# A nanobody against a Streptomycetaceae anti-sigma factor antagonist

The target is an anti-sigma factor antagonist from Streptomycetaceae, and the binder is a 122-residue nanobody.

Target sequence: MFSVEVRQEERGTVLVLRGELDFDSAVQLDEAGHRGPGAAASGPVVVDLAALTFCDSSGISALLRLYRDLSAQGRALRLAAVPPTVRRLFTLTGLDQIFTVHADVHEALAAAPAGPDTAPGAGAPAPQNRKESA

Starting nanobody: QVQLQESGGGLVQPGGSLRLSCAASGFTDDDLLMSWVRQAPGEGREWVSYIIPIIDKTYYARSVKGRFTIARDNVKNTLYLLMDSLKSDDTAVYYCARSTLSVGRGLLVTHWGQGTQVTVSS

In silico complex, binder last:
């Protein structure tokens, strides 16, 4: 079962994810991202991935929608405790240059506002496929 | 069923320009990446550029950065590659590709086009 717990902290909002973020559960993250930070809240939004057990492209797309929506509000999205398998997906797609990643929620909430993201294309890994699909 | 069809290739002199198009038909909602990949004679496939449509973020291989531009027209469901300052080294078959993530496999190309030839020769 997938769940999102919203916690308001002094320095920002934390979305705690548990279980599998995939096609069936992505809407729960969308809803929590829309509802959880609140209109009066400020500071970064931190997604805690420590209890995430699975993530596929639907899950990555949900994180990207959250990033896009928060960026439109002028708010930072930070990721905490990204599991190795998810981090590997980020590296393969170059998304580790978009998502600011921290070891844990405490570090993510304590971080100073980041500067602008790195320009696209610089140092990004190439998409890899050893075999044609279709 | 998704199909990709490239067009716009041809013969061009060094320093010239071309615009490649990739028309898509069928369903596209689940793809994470849209990309251009090329294959020069006697070589393996080399990625050229990709876009992440959700955030409209683009990436380029070092060899083409500053010369090529990837763009997407969401209304026409068409991916473009605008190529300027072409060099002989850019001679290749250019493929349009769509990719997603596969658990345990990483990035997976789900659909390939048939390719369009670009030849840069004086």
């Amino acid at each position: 079962m997938f769940s999102v717990e919203v916690r308001q902290e002094e320095r920002g909002t934390v979305l705690v994810l548990r279980g599998e973020l995939d096609f069936d559960s992505a809407v729960q993250l969308d809803e929590a991202g829309h509802r959880g930070p609140g209109a009066a809240a400020s500071g970064p939004v931190v997604v805690d991935l420590a209890a995430l057990t699975f993530c596929d492209s639907s899950g990555i797309s949900a994180l990207l929608r959250l990033y896009r929506d928060l960026s439109a509000q002028g708010r930072a999205l930070r990721l905490a405790a990204v599991p190795p398998t998810v981090r590997r997906l980020f590296t393969l797609t170059g998304l580790d240059q978009i998502f600011t990643v921290h070891a844990d929620v405490h570090e993510a909430l304590a971080a100073a506002p980041a500067g602008p993201d790195t320009a696209p294309g610089a140092g990004a890994p190439a998409p890899q496929n050893r075999k044609e699909s279709a | 069923q998704v199909q990709l069809q490239e067009s716009g290739g041809g013969l061009v002199q060094p320093g010239g320009s071309l615009r490649l198009s990739c028309a898509a038909s069928g369903f596209t909602d689940d793809d994470l990446l849209m990309s251009w990949v090329r294959q020069a004679p006697g070589e393996g496939r080399e990625w050229v550029s990709y876009i992440i449509p959700i955030i409209d973020k683009t990436y380029y291989a070092r060899s083409v950065k500053g010369r090529f531009t990837i763009a997407r027209d969401n209304v026409k469901n068409t991916l473009y590659l605008l190529m300027d300052s072409l060099k002989s080294d850019d001679t290749a078959v250019y493929y349009c590709a769509r990719s997603t993530l596969s658990v345990g496999r990483g990035l997976l190309v789900t659909h390939w086009g048939q390719g369009t030839q670009v030849t840069v020769s004086s």

The site on the target includes helical residues from S57 to R68 and from T85 to I98, the loop residues F54, C55, D56 and G94, and a C-terminal stretch around P127. Numbering is sequential along each chain and follows no antibody scheme. All structures and binding outcomes here are computed, not measured.

Each variant is made from and compared with the working design, the best one so far.

## CDR2 at target L64, T93 and I98

Is I55W predicted to weaken the interaction between the binder and the target?

Result: No, the predicted interaction is essentially unaffected, and I55 stays. The isoleucine rests against target L64 and I98. Tryptophan keeps L64 but trades I98 for T93 and L95 in a different pose, which suggests that the larger ring is accommodated by repositioning the binder.

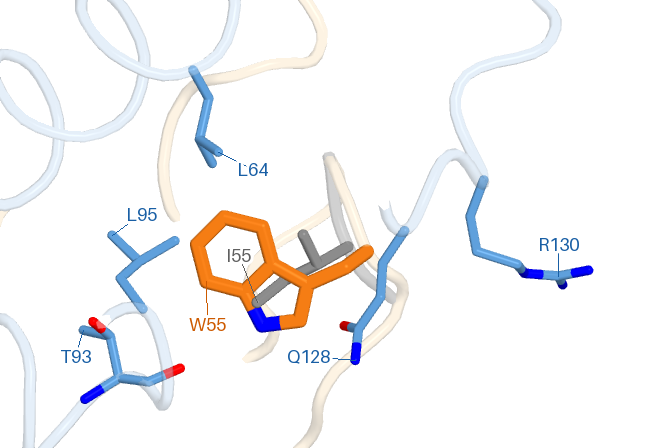
I55W near target L64, T93 and L95, with the old binder laid onto the new pose, the old side chain gray, the new one orange and target residues blue. The close-ups each come from a single predicted structure, whose polar contacts are dashed; only those that persist from model to model count as bonds in the text.

What's the predicted effect of I55L on binding?

Result: Negative, so I55 stays. Isoleucine contacts target L64 and I98, whereas the leucine variant cannot be placed reliably. The two side chains are similar in size and hydrophobicity, so shape may matter here.

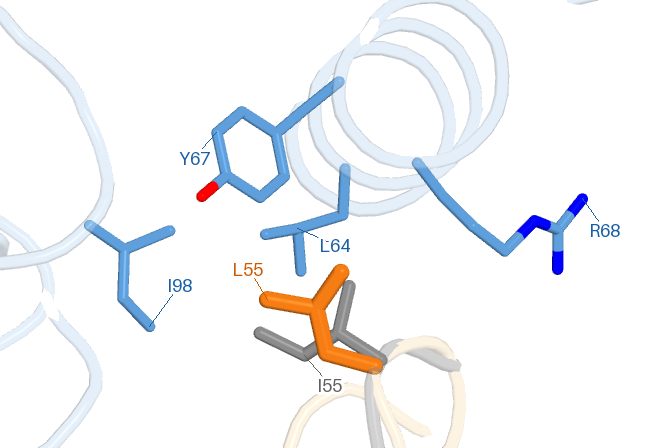
I55L beside target L64, Y67, R68 and I98.

Is the K57Y variant a gain, a loss or neutral for predicted binding?

Result: Loss, and K57 is retained. The lysine lies against target I98, presumably through its flexible hydrocarbon stem. With a rigid, uncharged ring there, the pose becomes uncertain and offers no specific explanation.

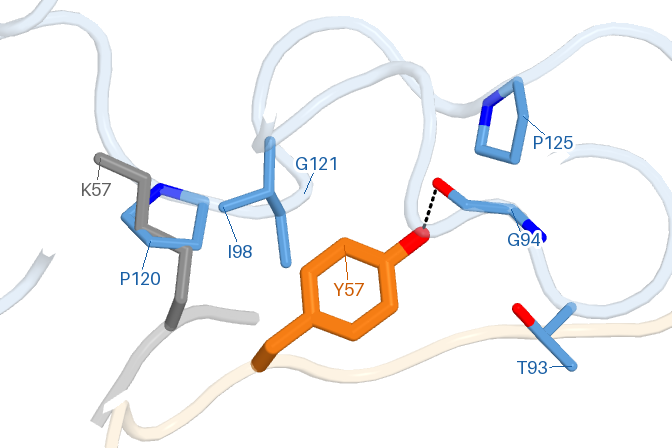
K57Y with target T93, G94 and I98.

After Y50L, how well is this binder expected to bind?

Result: Probably less well than before, so Y50 remains. The tyrosine forms a hydrogen bond to the backbone of target T93. A leucine side chain cannot do this, and the variant has no dependable pose, though that does not establish the missing bond as the cause.

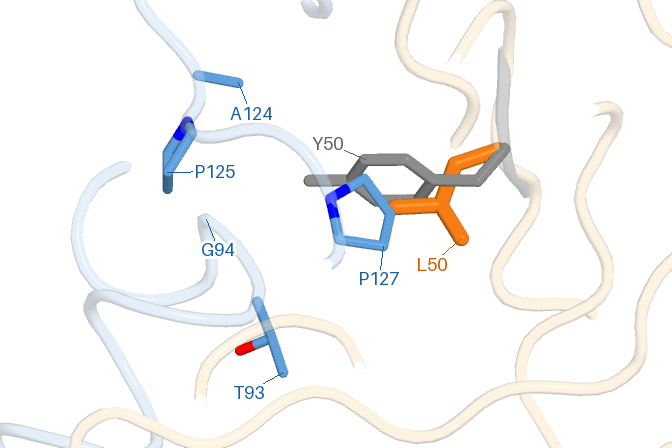
The Y50L variant laid onto the earlier pose, with target T93, G94 and P125.

## CDR3 at target L89 and P127

Is the target predicted to be bound less tightly after L101R?

Result: Yes, less tightly in the prediction, and the mutation is dropped. Binder L101 nestles among target S57, I60, L89 and T93. The arginine variant cannot be positioned with confidence, plausibly because a long, charged side chain suits this largely nonpolar patch poorly.

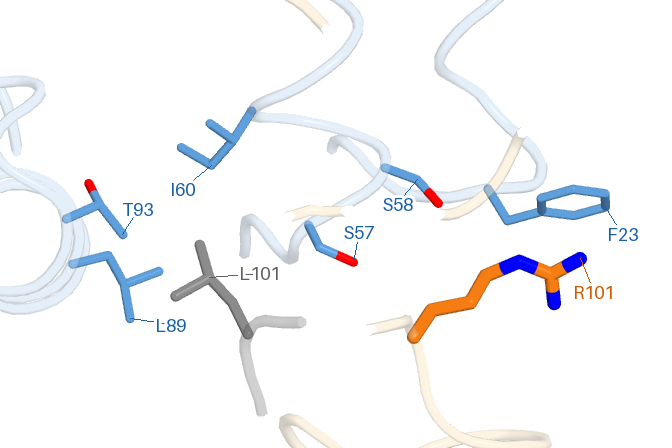
The L101R variant laid onto the earlier pose, with target S57, I60, L89 and T93.

Does L107G weaken the modelled interaction?

Result: No, the modelled interaction is about the same, and L107 stays. The leucine touches target P127, while glycine only grazes target L89. The pose shifts and binder L101 loses contact with target T93, at no evident overall cost.

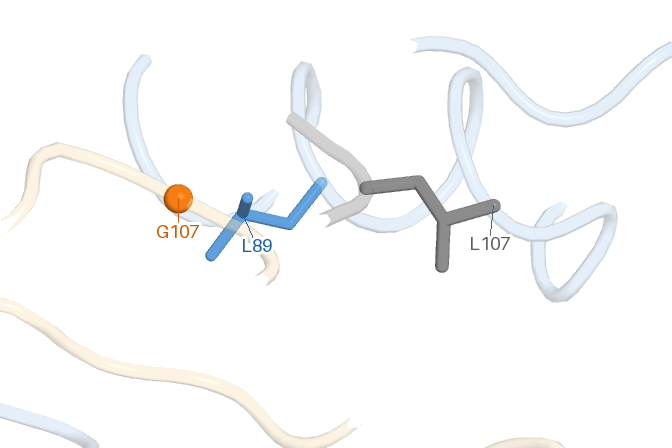
L107G near target L89, with the old binder laid onto the new pose.

## CDR2 position 50

What's the computed effect on binding of Y50N together with T110Y?

Result: Neutral, and neither is adopted. The hydrogen bond from Y50 to target T93 disappears, and in a shifted pose N50 just brushes target A124 and P125. Binder position 110, in CDR3, has no consistent target contact before or after.

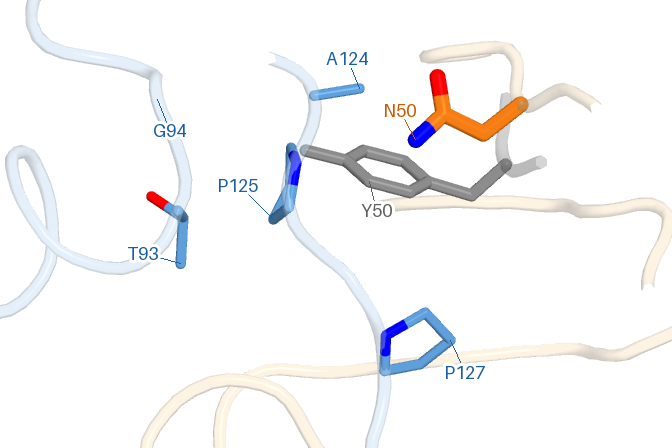
Y50N with target T93, A124 and P125.

Is the variant with Y50S and T58R a gain, a loss or neutral for predicted binding?

Result: Neutral, so the working design is still the starting sequence. S50 gives up the bond to target T93, and neither S50 nor either residue at CDR2 position 58 engages the target steadily. The bond seems dispensable in these paired variants, although the second mutation could be compensating.

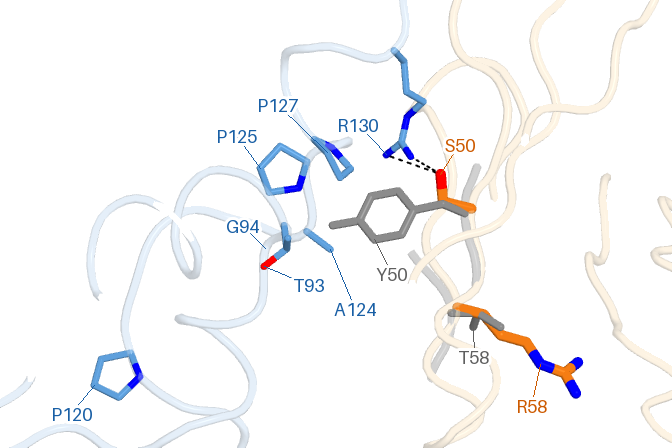
Y50S and T58R with target T93, G94, P125 and R130.

## CDR3 along target F54 to S57

After S102R, how well is this binder expected to bind?

Result: Probably better than before, and S102R enters the working design. Neither serine nor arginine makes a lasting target contact at this stage, so the contacts do not explain the gain.

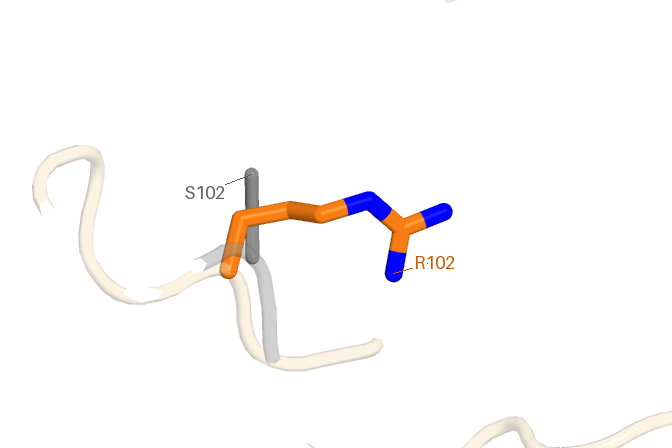
S102R, with no target residue close enough to be drawn.

Is the target predicted to be bound less tightly after S99N and T100S?

Result: No, the prediction is for tighter binding, and both are carried forward. Binder T100 hydrogen-bonds to target S57, while S99 has no steady contact. Their replacements touch S57 only lightly.

Next door, binder L101 gains a backbone-to-backbone hydrogen bond with target S57, and binder R102 settles against target F54 and D56, an aromatic and acidic pair well suited to arginine. Binder Y50 loses a hydrogen bond to the backbone of target P125. The mutations may help by seating CDR3 better, but neither can be credited alone.

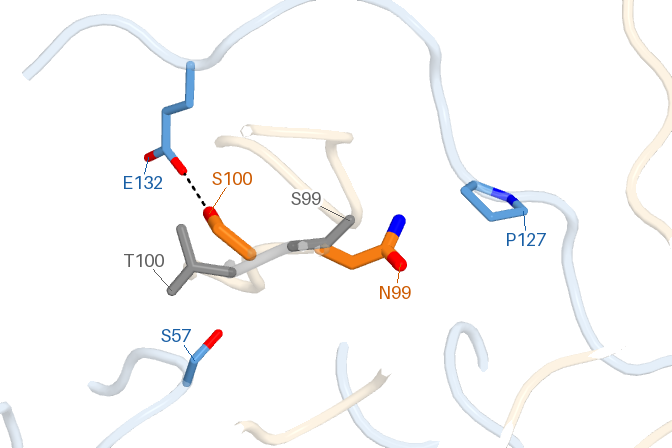
S99N and T100S with target S57, P127 and E132.

Do S100I and L108I together weaken the predicted interaction?

Result: Yes, they weaken it greatly in the prediction, and both are discarded. Beforehand, binder S100 skims target S57 and L108 has no regular target partner. Afterwards the binder cannot be placed reliably. A disturbed CDR3 shape is one possibility, and either mutation could be responsible.

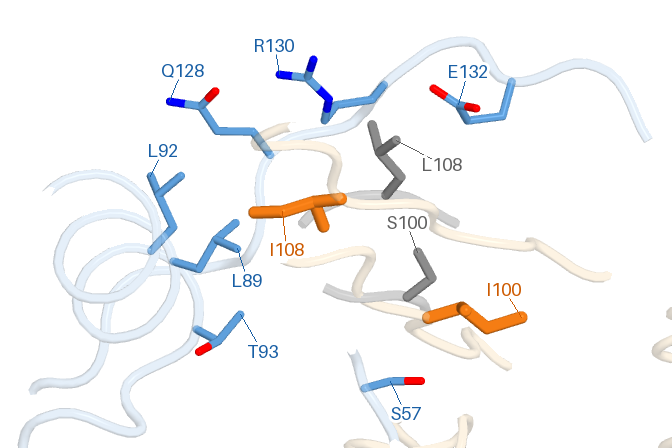
S100I and L108I with target S57, L89, L92 and T93.

What's the predicted effect of S100G on binding?

Result: Negative, strongly so, and S100 stays. Both residues make only slight contact with target S57, but with glycine, binder V103 loses its contacts with target T85 and L89. Extra backbone flexibility may unsettle the loop further along.

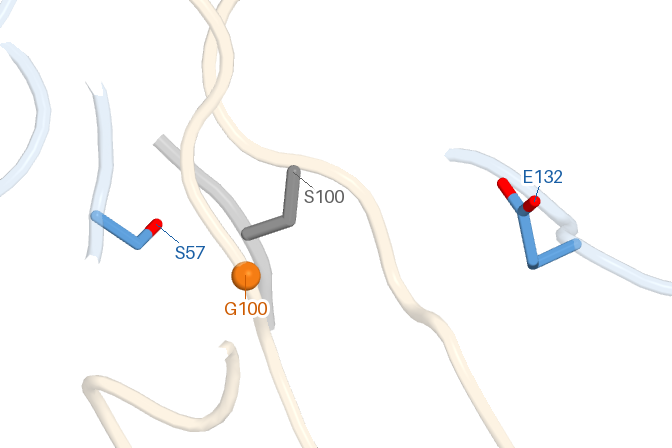
S100G with target S57 and E132.

## CDR2 and CDR3 against the helices

Is Y50S alone, in the current working design, a gain, a loss or neutral for predicted binding?

Result: Loss, and a large one, so Y50 is kept. Like tyrosine, serine hydrogen-bonds to the backbone of target T93, but it does so in a different pose. That bond alone is evidently not enough. The earlier, neutral Y50S variant also carries T58R and the original CDR3, and either difference might account for the contrast.

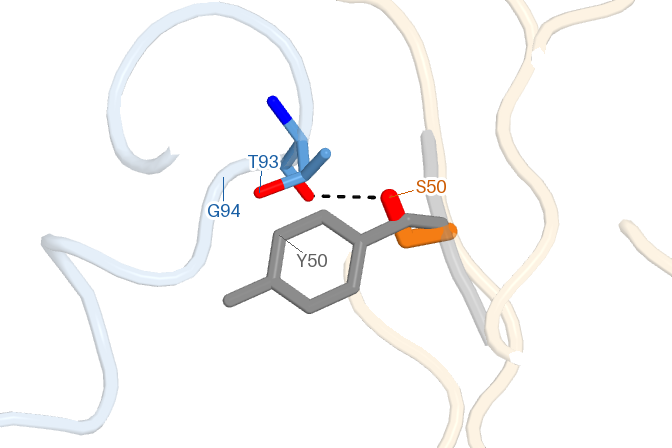
Y50S near target T93 and G94, with the old binder laid onto the new pose.

After I55Y and V103F, how well is this binder expected to bind?

Result: Probably far less well than before, and neither is kept. In the working design, I55 of CDR2 meets target L64, Y67 and I98. V103 of CDR3 shares a backbone hydrogen bond with target C55 and fits against C55, T85, V86 and L89. The variant yields no trustworthy pose. Crowding by an aromatic ring is plausible, but the two mutations cannot be separated.

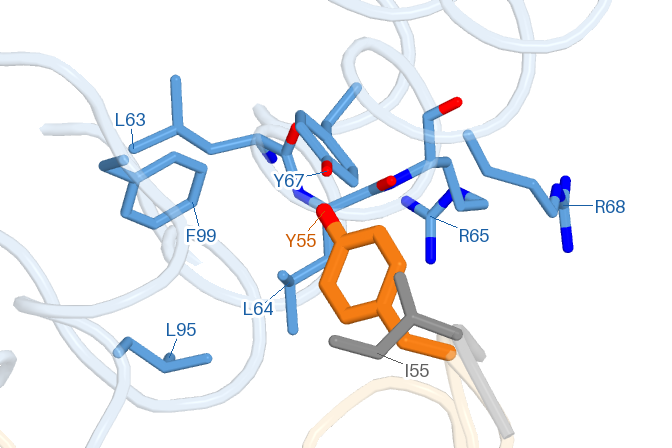
I55Y, with the variant laid onto the earlier pose, near target L64, Y67, R68 and L95.

Is the target predicted to be bound less tightly after L101V?

Result: No, predicted binding is far tighter, and this becomes the working design. Valine preserves the backbone hydrogen bonds to target S57 and the contacts with S57 and L89, while giving up I60 and T93. Elsewhere, binder L107 gains a contact with target L92. The shorter hydrophobic side chain may let CDR3 as a whole fit better.

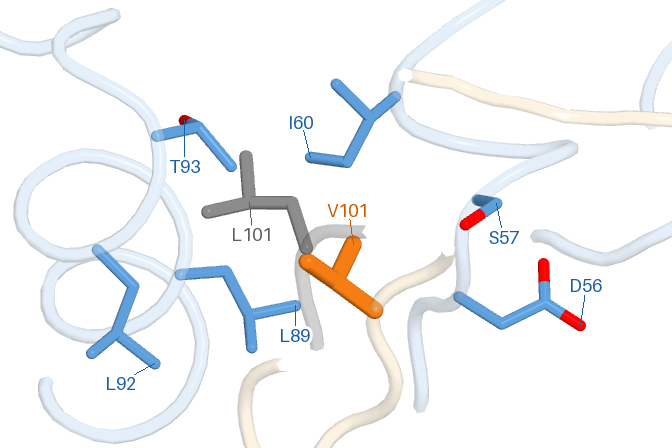
L101V with target S57, I60, L89, L92 and T93.

## What the target wants from a binder

The best design overall carries S99N, T100S, L101V and S102R, all in CDR3. Its modelled interface is confident, and it is predicted to bind far better than the starting nanobody.

Final sequence: QVQLQESGGGLVQPGGSLRLSCAASGFTDDDLLMSWVRQAPGEGREWVSYIIPIIDKTYYARSVKGRFTIARDNVKNTLYLLMDSLKSDDTAVYYCARNSVRVGRGLLVTHWGQGTQVTVSS

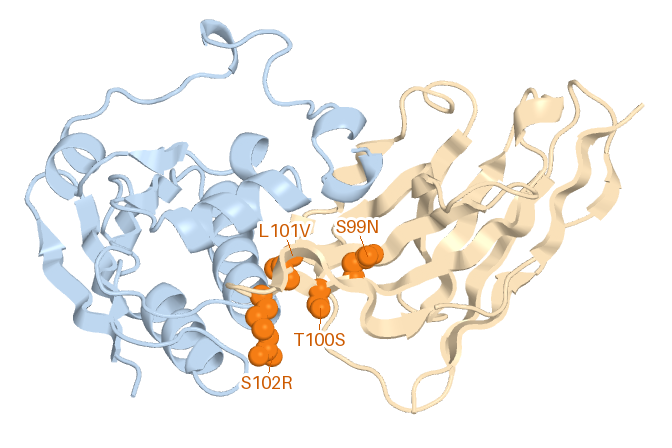
The whole final complex, with the target pale blue, the binder pale orange and the side chains that differ from the start as orange spheres.

The predictions favor a CDR3 whose backbone pairs with the target, V101 with target S57 and V103 with target C55. Compact hydrophobic side chains suit these two positions, both of which meet target L89. Between them, arginine at 102 lies against target F54 and D56, and further along L107 meets target L92. The small polar pair N99 and S100 is favored despite little direct contact, perhaps for its effect on loop shape.

In CDR2, the predictions favor keeping isoleucine at 55 against target L64, Y67 and I98, lysine at 57 beside target I98, and tyrosine at 50 against target T93 and R130. Binder L32, W47, I52 and I54 add nonpolar contacts, and Y59 hydrogen-bonds to the backbone of target G94, but no variant tests these positions.

The predictions disfavor arginine at binder position 101, glycine at 100, leucine at 50 or 55, tyrosine at 57 and, with N99, S100 and R102 in place, serine at 50. They also disfavor S100I with L108I, and I55Y with V103F, though these are tested only as pairs.